The binder, a nanobody, covers a mixed surface on a nucleotidyltransferase domain-containing protein from Rhodoferax. The surface spans strands, neighbouring loops and helices, and it offers both charged and nonpolar side chains.

Target sequence: MKYGLPDHTVNQICAVLAQYPQVERAVLYGSRAKGNFKPGSDIDLTLHGLDLTQKLCNSIAEALDDLLLPYSIDLSVFAKLHHPELEAHIQRVGMVFFERDGRDL

Starting nanobody: QVQLVESGGGLVQAGGSLRLSCAASGFTHRPLYSAWYRQAPGKEREWVAAINYYNGAAKYADSVKGRFTISRDNAKNTVYLQMNSLKPEDTAVYYCYVESLLHYWGQGTQVTVSA

The predicted pose of the binder on its target:
Amino acid sequence: MKYGLPDHTVNQICAVLAQYPQVERAVLYGSRAKGNFKPGSDIDLTLHGLDLTQKLCNSIAEALDDLLLPYSIDLSVFAKLHHPELEAHIQRVGMVFFERDGRDL
Amino acid sequence: QVQLVESGGGLVQAGGSLRLSCAASGFTHRPLYSAWYRQAPGKEREWVAAINYYNGAAKYADSVKGRFTISRDNAKNTVYLQMNSLKPEDTAVYYCYVESLLHYWGQGTQVTVSA
């Protein structure tokens, strides 16, 4: 169990994200990052990567939907977010959900 | 807390060169990419160049392609912008940008190119 999710669910989501080299990192926020989630809470993810586009994000969302998971996944491109309240929330509680191969700086 | 410190700005004649530096510290999560933006007086901030930390790939705005080079020194956690063949229209405040967990911006460094 991670973030209130079964380990296999987390692994399925990460396996999809890994297929898109443009996705450098996915950051979890919302109730699952805060720890006050309910069993049916959304999975709130924002994607980082220099080459990410909204069109690519939409394709990734479709691939995640094809997993037929019992969760609603809210997916966005972080570079396109201009939301000070969300940024403050991510600073307080944001968790790295997926990171492409752990190369140090 | 994350700090970005730009340096290397100044006054230079047209055709000259400058090298900007952006020293980064205080990250709790690995930075993913960096960019330089610039803002001339009375204009909107515009993107200049970016470098992906994972694969070292660089991208440039058309207005600077062939004249500017972005690079990175992993050991010093520093990103550079080598600016050659400078033109008066390159005059602006140059801002360092880093993406990690959030967006992070430097304070800016002035570049002035005289005719």
């Amino acid at each position: 169990m991670k973030y209130g999710l079964p380990d296999h669910t987390v692994n399925q989501i990460c396996a999809v994200l890994a297929q898109y080299p443009q996705v450098e990192r996915a950051v979890l926020y919302g109730s699952r990052a805060k720890g006050n989630f309910k069993p049916g809470s959304d999975i709130d993810l924002t994607l980082h990567g220099l080459d990410l586009t909204q069109k690519l994000c939409n394709s990734i969302a479709e691939a995640l939907d094809d997993l037929l998971l019992p969760y609603s996944i809210d997916l966005s491109v972080f570079a396109k977010l201009h939301h000070p309240e969300l940024e403050a929330h991510i600073q307080r509680v944001g968790m790295v959900f997926f990171e492409r191969d752990g190369r140090d700086l | 807390q994350v700090q970005l410190v730009e340096s290397g700005g100044g006054l230079v004649q047209a055709g000259g060169s400058l090298r900007l530096s952006c020293a980064a510290s205080g990250f709790t999560h690995r930075p993913l990419y960096s960019a330089w933006y610039r803002q001339a007086p009375g204009k909107e901030r515009e993107w200049v160049a970016a470098i992906n930390y994972y694969n070292g790939a660089a991208k440039y705005a058309d207005s600077v392609k062939g004249r500017f080079t972005i690079s990175r020194d992993n050991a010093k956690n520093t990103v550079y912008l080598q600016m050659n063949s400078l033109k008066p229209e390159d005059t602006a405040v140059y801002y360092c940008y880093v993406e990690s967990l959030l967006h992070y911006w430097g304070q800016g460094t002035q570049v002035t190119v005289s005719a």

Residues are numbered sequentially along each chain, without an antibody numbering scheme. Every structure and outcome here is a computer prediction, untested in the lab. Each trial mutates the reference, meaning the best design so far, and is judged against it. Mutations carry forward only where stated.

## Trial 1: positions 100 and 102

Problem: In CDR3, Ser100 makes backbone hydrogen bonds with target Arg25 and His48, while Leu102 rests against target Phe78, Glu87, Ile90 and Gln91. What is the expected binding outcome of p.Ser100Ile + p.Leu102Trp?

Solution: Probably diminished binding. The variant cannot be placed reliably on the target. Both side chains grow, so crowding is plausible, but neither can be blamed individually.

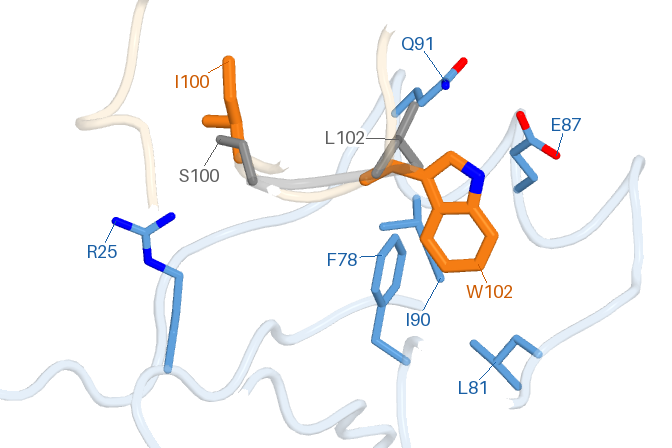
Mutations p.Ser100Ile + p.Leu102Trp near target Arg25, Phe78 and Ile90, with old side chains gray, new ones orange and target residues blue. Throughout, dashed lines are the polar contacts of just the one model drawn; the text counts only contacts that most of the models share.

## Trial 2: position 32

Problem: Leu32 in CDR1 nestles against target Glu24, Arg25 and His48. Does p.Leu32Trp improve predicted recognition of the target?

Solution: No, predicted recognition worsens, and the binding orientation is uncertain. Tryptophan's double ring may be too large for this spot.

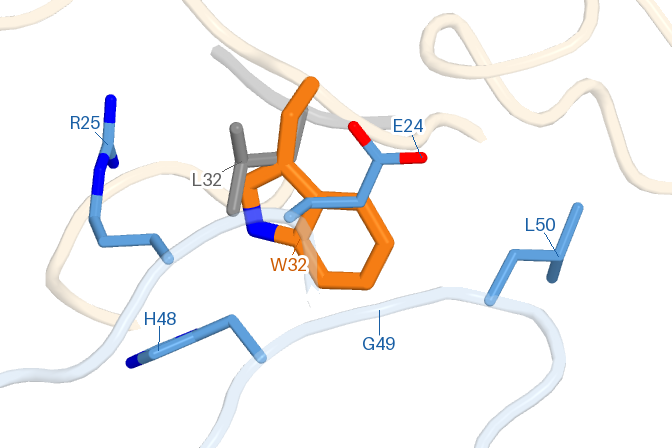
The p.Leu32Trp variant, overlaid on the reference pose, near target Glu24, Arg25 and His48.

## Trial 3: position 53

Problem: Tyr53 in CDR2 only grazes target Arg103 and Leu105. Does p.Tyr53Gln lose or gain predicted affinity relative to the reference?

Solution: It loses predicted affinity, and no dependable complex emerges. Such faint contacts hardly explain this; the ring may instead support the binder's own loop.

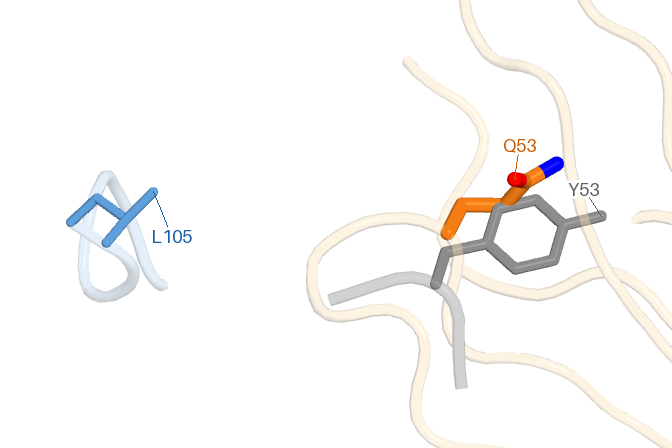
Mutation p.Tyr53Gln beside target Leu105.

## Trial 4: positions 99 and 101

Problem: In CDR3, the binder's Glu99 hydrogen-bonds to target His48 and leans on it and Phe78. Leu101 meets target Val27 and Ile90. Does p.Glu99Trp + p.Leu101Met reduce predicted affinity?

Solution: Yes, predicted affinity decreases, and the docking is unresolved. Tryptophan cannot accept a hydrogen bond as glutamate can, though methionine may share the cost.

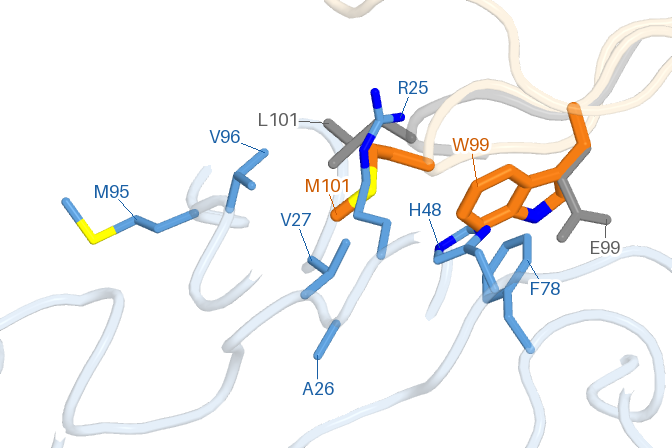
The p.Glu99Trp + p.Leu101Met variant, overlaid on the reference pose, near target Val27, His48 and Phe78.

## Trial 5: position 51

Problem: Ile51 in CDR2 just brushes target Leu50. Would p.Ile51Gln help or hurt the modelled interaction?

Solution: It is predicted to hurt, leaving the binder's placement in doubt. This isoleucine usually faces into a nanobody's core, where a polar amide could unsettle the loop.

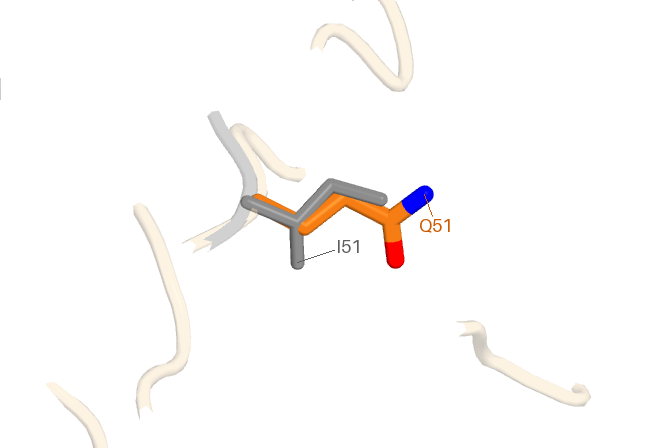
Mutation p.Ile51Gln, with no target residue close enough to draw.

## Trial 6: position 100

Problem: Ser100 engages target Arg25 and His48 through backbone hydrogen bonds. What is the expected binding outcome of p.Ser100Trp?

Solution: Probably diminished binding, with no trustworthy arrangement of the two chains. Backbone bonds require a close approach, which a bulky side chain may obstruct. That would also fit isoleucine in trial 1.

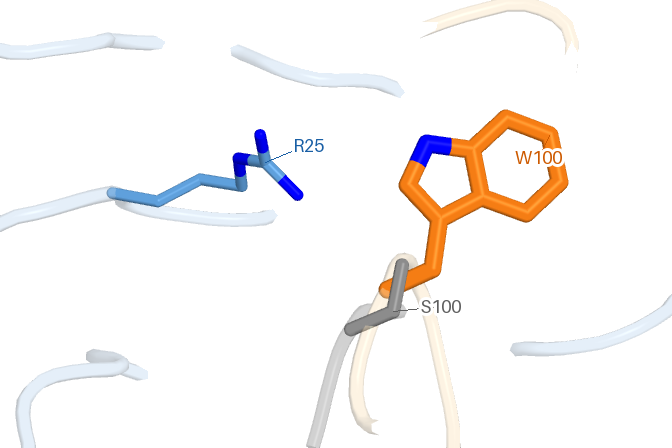
Mutation p.Ser100Trp beside target Arg25.

## Trial 7: position 101

Problem: Leu101 lies against target Val27 and Ile90. Does p.Leu101Lys improve predicted recognition?

Solution: No, predicted recognition worsens sharply, and the complex is ill defined. Both target residues are hydrocarbons, so they probably cannot compensate a charge for the water it must shed.

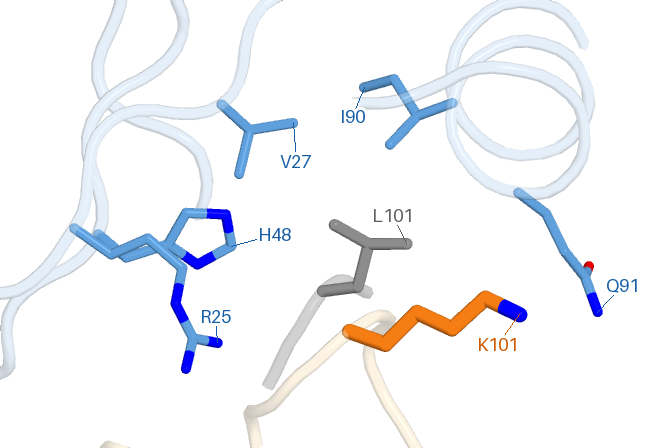
The p.Leu101Lys variant, overlaid on the reference pose, near target Val27 and Ile90.

## Trial 8: position 101

Problem: Leu101 still covers target Val27 and Ile90. Does p.Leu101His lose or gain predicted affinity?

Solution: It loses predicted affinity, though less than lysine does, and its position on the target is unclear. Histidine is mostly uncharged, but its ring is probably too polar here.

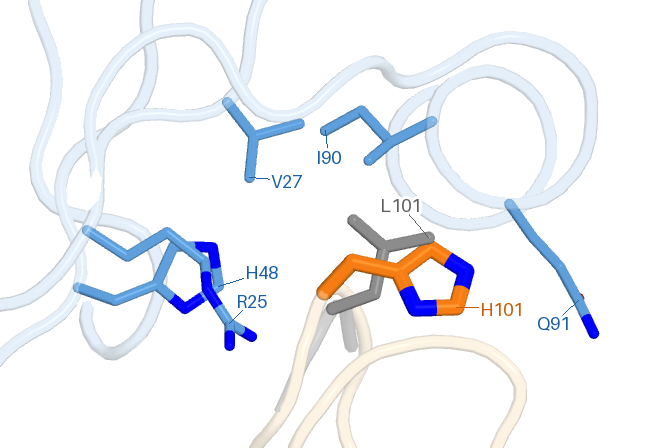
Mutation p.Leu101His near target Val27, His48 and Ile90.

## Trial 9: position 103

Problem: His103 in CDR3 sits against target Phe78. Does p.His103Glu reduce predicted affinity?

Solution: Yes, predicted affinity decreases, and no convincing fit is found. Glutamate gives up the ring contact and may be repelled by nearby target Glu87.

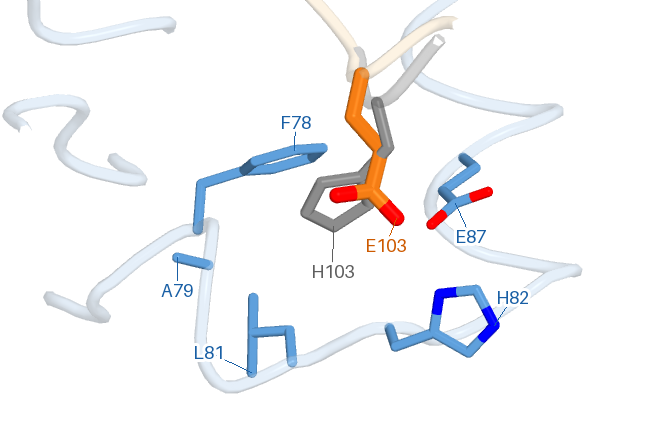
Mutation p.His103Glu near target Phe78, Leu81 and Glu87.

## Trial 10: position 101

Problem: Leu101 contacts target Val27 and Ile90. Would p.Leu101Phe help or hurt the modelled interaction?

Solution: It is predicted to help, and this variant becomes the reference. Phe101 keeps both contacts and reaches target Gly94. The binder's His103 gains a hydrogen bond to the backbone of target Phe78, while its Tyr54 leaves target Arg100. A larger nonpolar side chain likely covers this patch more fully, without the polarity of lysine or histidine.

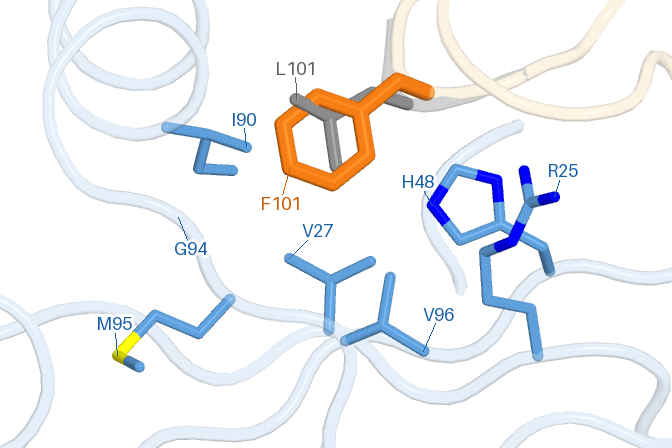
Mutation p.Leu101Phe near target Val27, Ile90, Gly94 and Val96.

## Trial 11: position 31

Problem: Pro31 in CDR1 has no lasting contact with the target. What is the expected binding outcome of p.Pro31Thr?

Solution: Probably diminished binding. Thr31 makes no lasting contact either, but the binder's Glu99 loses target Phe78, and its His103 loses a hydrogen bond to the backbone of target Leu81. Proline's rigidity may hold CDR1 in a shape that supports CDR3.

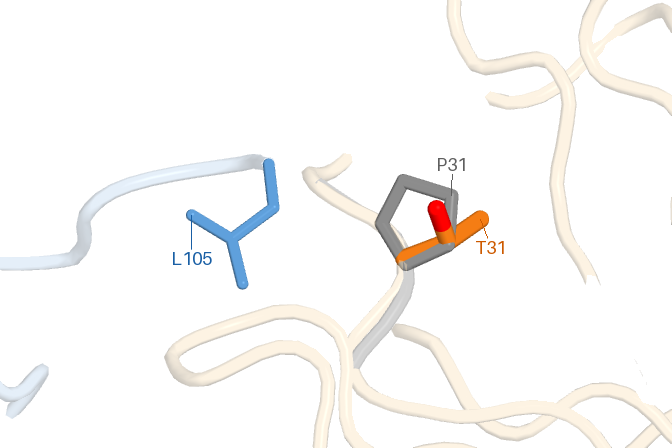
Mutation p.Pro31Thr near target Leu105.

## Trial 12: positions 31 and 54

Problem: Pro31 stays clear of the target, while Tyr54 in CDR2 now rests on target Arg103. Does p.Pro31Leu + p.Tyr54Phe improve predicted recognition?

Solution: No, predicted recognition worsens greatly. Leu31 finds no regular partner, Phe54 shifts to target Gly102 and Leu105, and the binder's Arg30 adds packing against target Glu99. Proline loss may again matter, but its effect cannot be separated from losing tyrosine's hydroxyl.

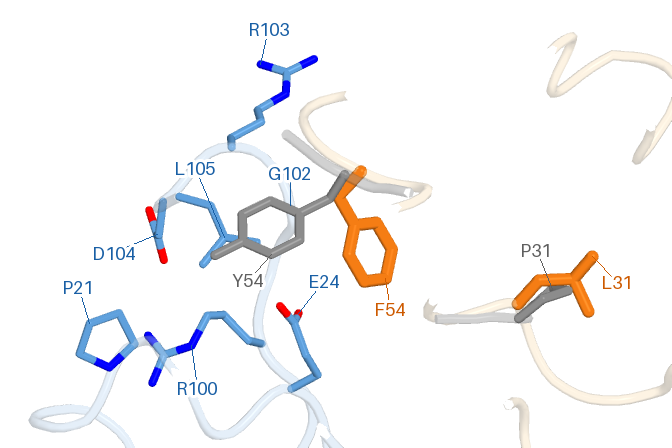
Mutations p.Pro31Leu + p.Tyr54Phe near target Gly102, Arg103 and Leu105.

## Trial 13: positions 52 and 101

Problem: Asn52 in CDR2 hydrogen-bonds to target Glu24, and Phe101 covers target Val27, Ile90 and Gly94. Does p.Asn52Arg + p.Phe101Leu lose or gain predicted affinity?

Solution: It loses a great deal of predicted affinity. Arg52 forms salt bridges with target Glu24 and Asp51 and touches Leu50. Leu101 gives up target Gly94 but makes a backbone hydrogen bond with His48. The binder's Tyr104 bonds to target Gln91, while its Tyr33 loses target Gly49. Undoing trial 10 probably explains part of the drop, and the new salt bridges do not rescue it.

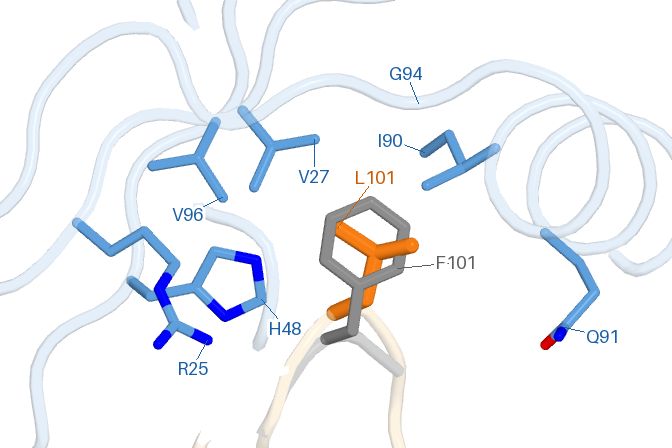
Mutation p.Phe101Leu near target Val27, Ile90 and Gly94.

## Trial 14: position 29

Problem: His29 in CDR1 now only skims target Arg25 and Val96. Does p.His29Arg reduce predicted affinity?

Solution: Yes, predicted affinity decreases, even though Arg29 settles against target Val96. Added positive charge near target Arg25 may outweigh that contact.

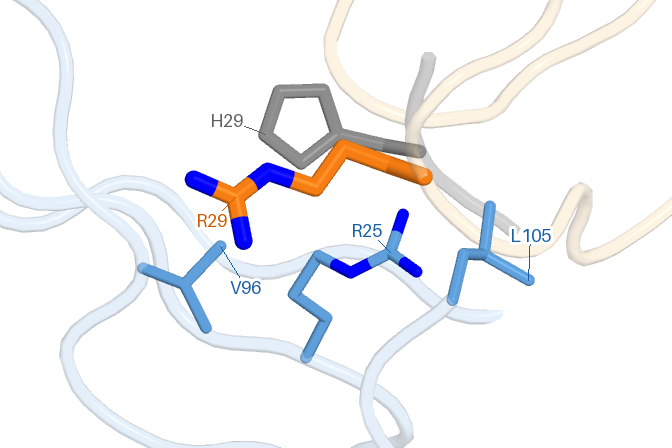
Mutation p.His29Arg near target Arg25, Val96 and Leu105.

## Trial 15: position 30

Problem: Arg30 in CDR1 forms a salt bridge with target Glu99, hydrogen-bonds to the backbone of Arg100 and touches Gly102. It also makes a backbone hydrogen bond with target Arg25, whose like charge lies close. Would p.Arg30Tyr help or hurt the modelled interaction?

Solution: It is predicted to hurt badly, and no credible binding mode remains. Losing the salt bridge likely costs more than relieving the repulsion saves.

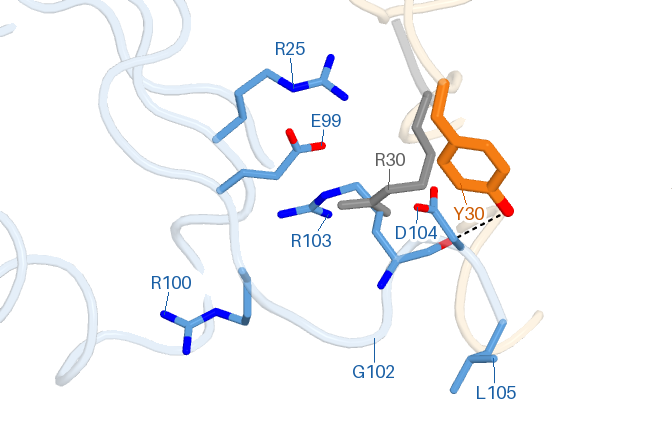
Mutation p.Arg30Tyr near target Arg25, Glu99 and Arg100.

## Trial 16: positions 32 and 99

Problem: Leu32 touches target Glu24, Arg25 and His48. The binder's Glu99 hydrogen-bonds to target His48 and lies against it and Phe78. What is the expected binding outcome of p.Leu32Ile + p.Glu99Asp?

Solution: Probably much improved binding, and both mutations enter the reference. Ile32 keeps target Glu24 and Arg25 but releases His48. Asp99 keeps its bond and packing with target His48, without Phe78 in this model. The contacts alone do not explain the gain. More compact side chains may seat the loops better, but neither mutation is tested alone.

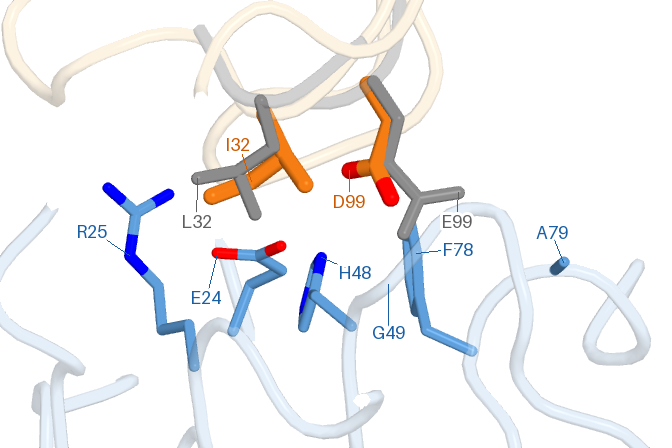
Mutations p.Leu32Ile + p.Glu99Asp near target Glu24, Arg25, His48 and Phe78.

## Trial 17: position 52

Problem: In the current reference, Asn52 makes only glancing contact with target Glu24 and Leu50. Does p.Asn52Gln improve predicted recognition?

Solution: Yes, predicted recognition improves, and the mutation joins the reference. Gln52 lies against target Leu50, probably because it is one carbon longer. Arginine also reaches that leucine in trial 13, but with a charge and an accompanying mutation.

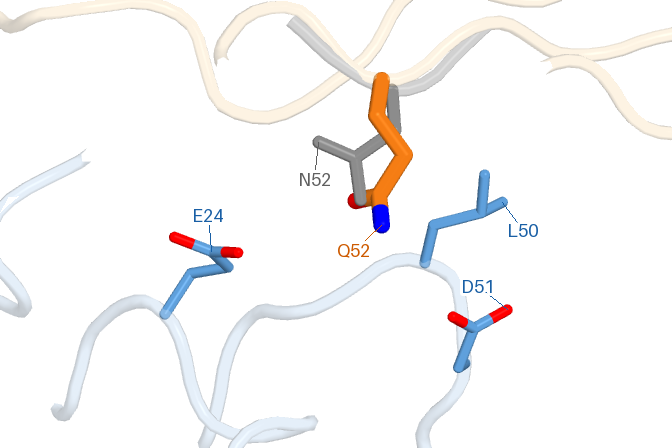
Mutation p.Asn52Gln near target Glu24, Leu50 and Asp51.

## Trial 18: positions 99 and 103

Problem: Asp99 hydrogen-bonds to target His48 and now touches both it and Phe78. His103 bonds to the backbone of target Phe78 and Leu81 and contacts Phe78, Ala79 and Glu87. Does p.Asp99Gln + p.His103Met lose or gain predicted affinity?

Solution: It loses substantial predicted affinity, and the complex cannot be modelled reliably. Methionine cannot reproduce histidine's hydrogen bonds, and glutamine is longer than aspartate and uncharged. Either change could be responsible.

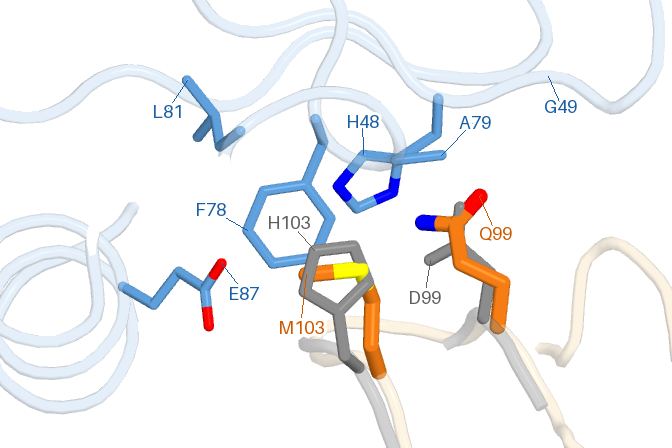
Mutations p.Asp99Gln + p.His103Met near target His48, Phe78 and Leu81.

## The resulting design

The best design carries p.Leu32Ile + p.Asn52Gln + p.Glu99Asp + p.Leu101Phe. Its predicted binding is far better than the starting nanobody's, and its interface is modelled with confidence.

Final sequence: QVQLVESGGGLVQAGGSLRLSCAASGFTHRPIYSAWYRQAPGKEREWVAAIQYYNGAAKYADSVKGRFTISRDNAKNTVYLQMNSLKPEDTAVYYCYVDSFLHYWGQGTQVTVSA

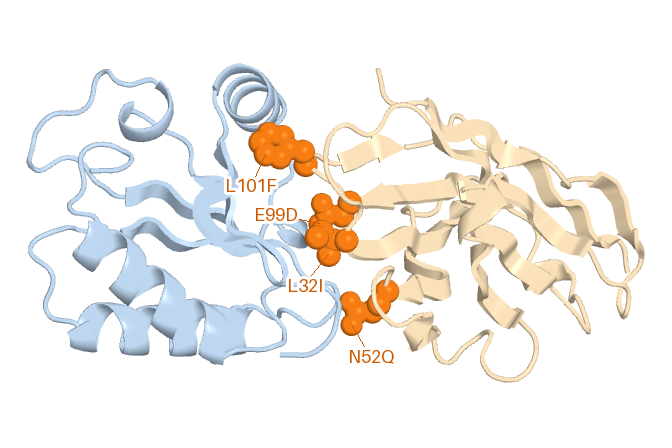
The final complex, with the target pale blue, the binder pale orange and side chains that differ from the start as orange spheres.

## What this target wants

In CDR3, the predictions favor a large nonpolar ring at 101, covering target Val27, Ile90, Gly94 and Val96. They favor a short acid at 99 facing target His48, judged only together with Ile32, and a small residue at 100 for backbone bonding with target Arg25. The binder retains Leu102 against target Glu87, Ile90 and Gln91, and His103 bonded to the backbone of target Phe78 and Leu81.

In CDR1, they favor Arg30, which ends up bridging target Glu24 and Glu99, followed by a rigid proline and a compact aliphatic residue at 32. In CDR2, they favor glutamine at 52 against target Leu50. The binder's Tyr33, Ala50 and Lys59 also surround that leucine, and Lys59 pairs with target Asp51, though none of these three is mutated.

The predictions argue against bulk at binder positions 32 and 100, polarity or charge at 101, an acid at 103 and arginine at 29. They also discourage replacing Pro31, Ile51 or Tyr53, which have little direct contact but may shape the loops.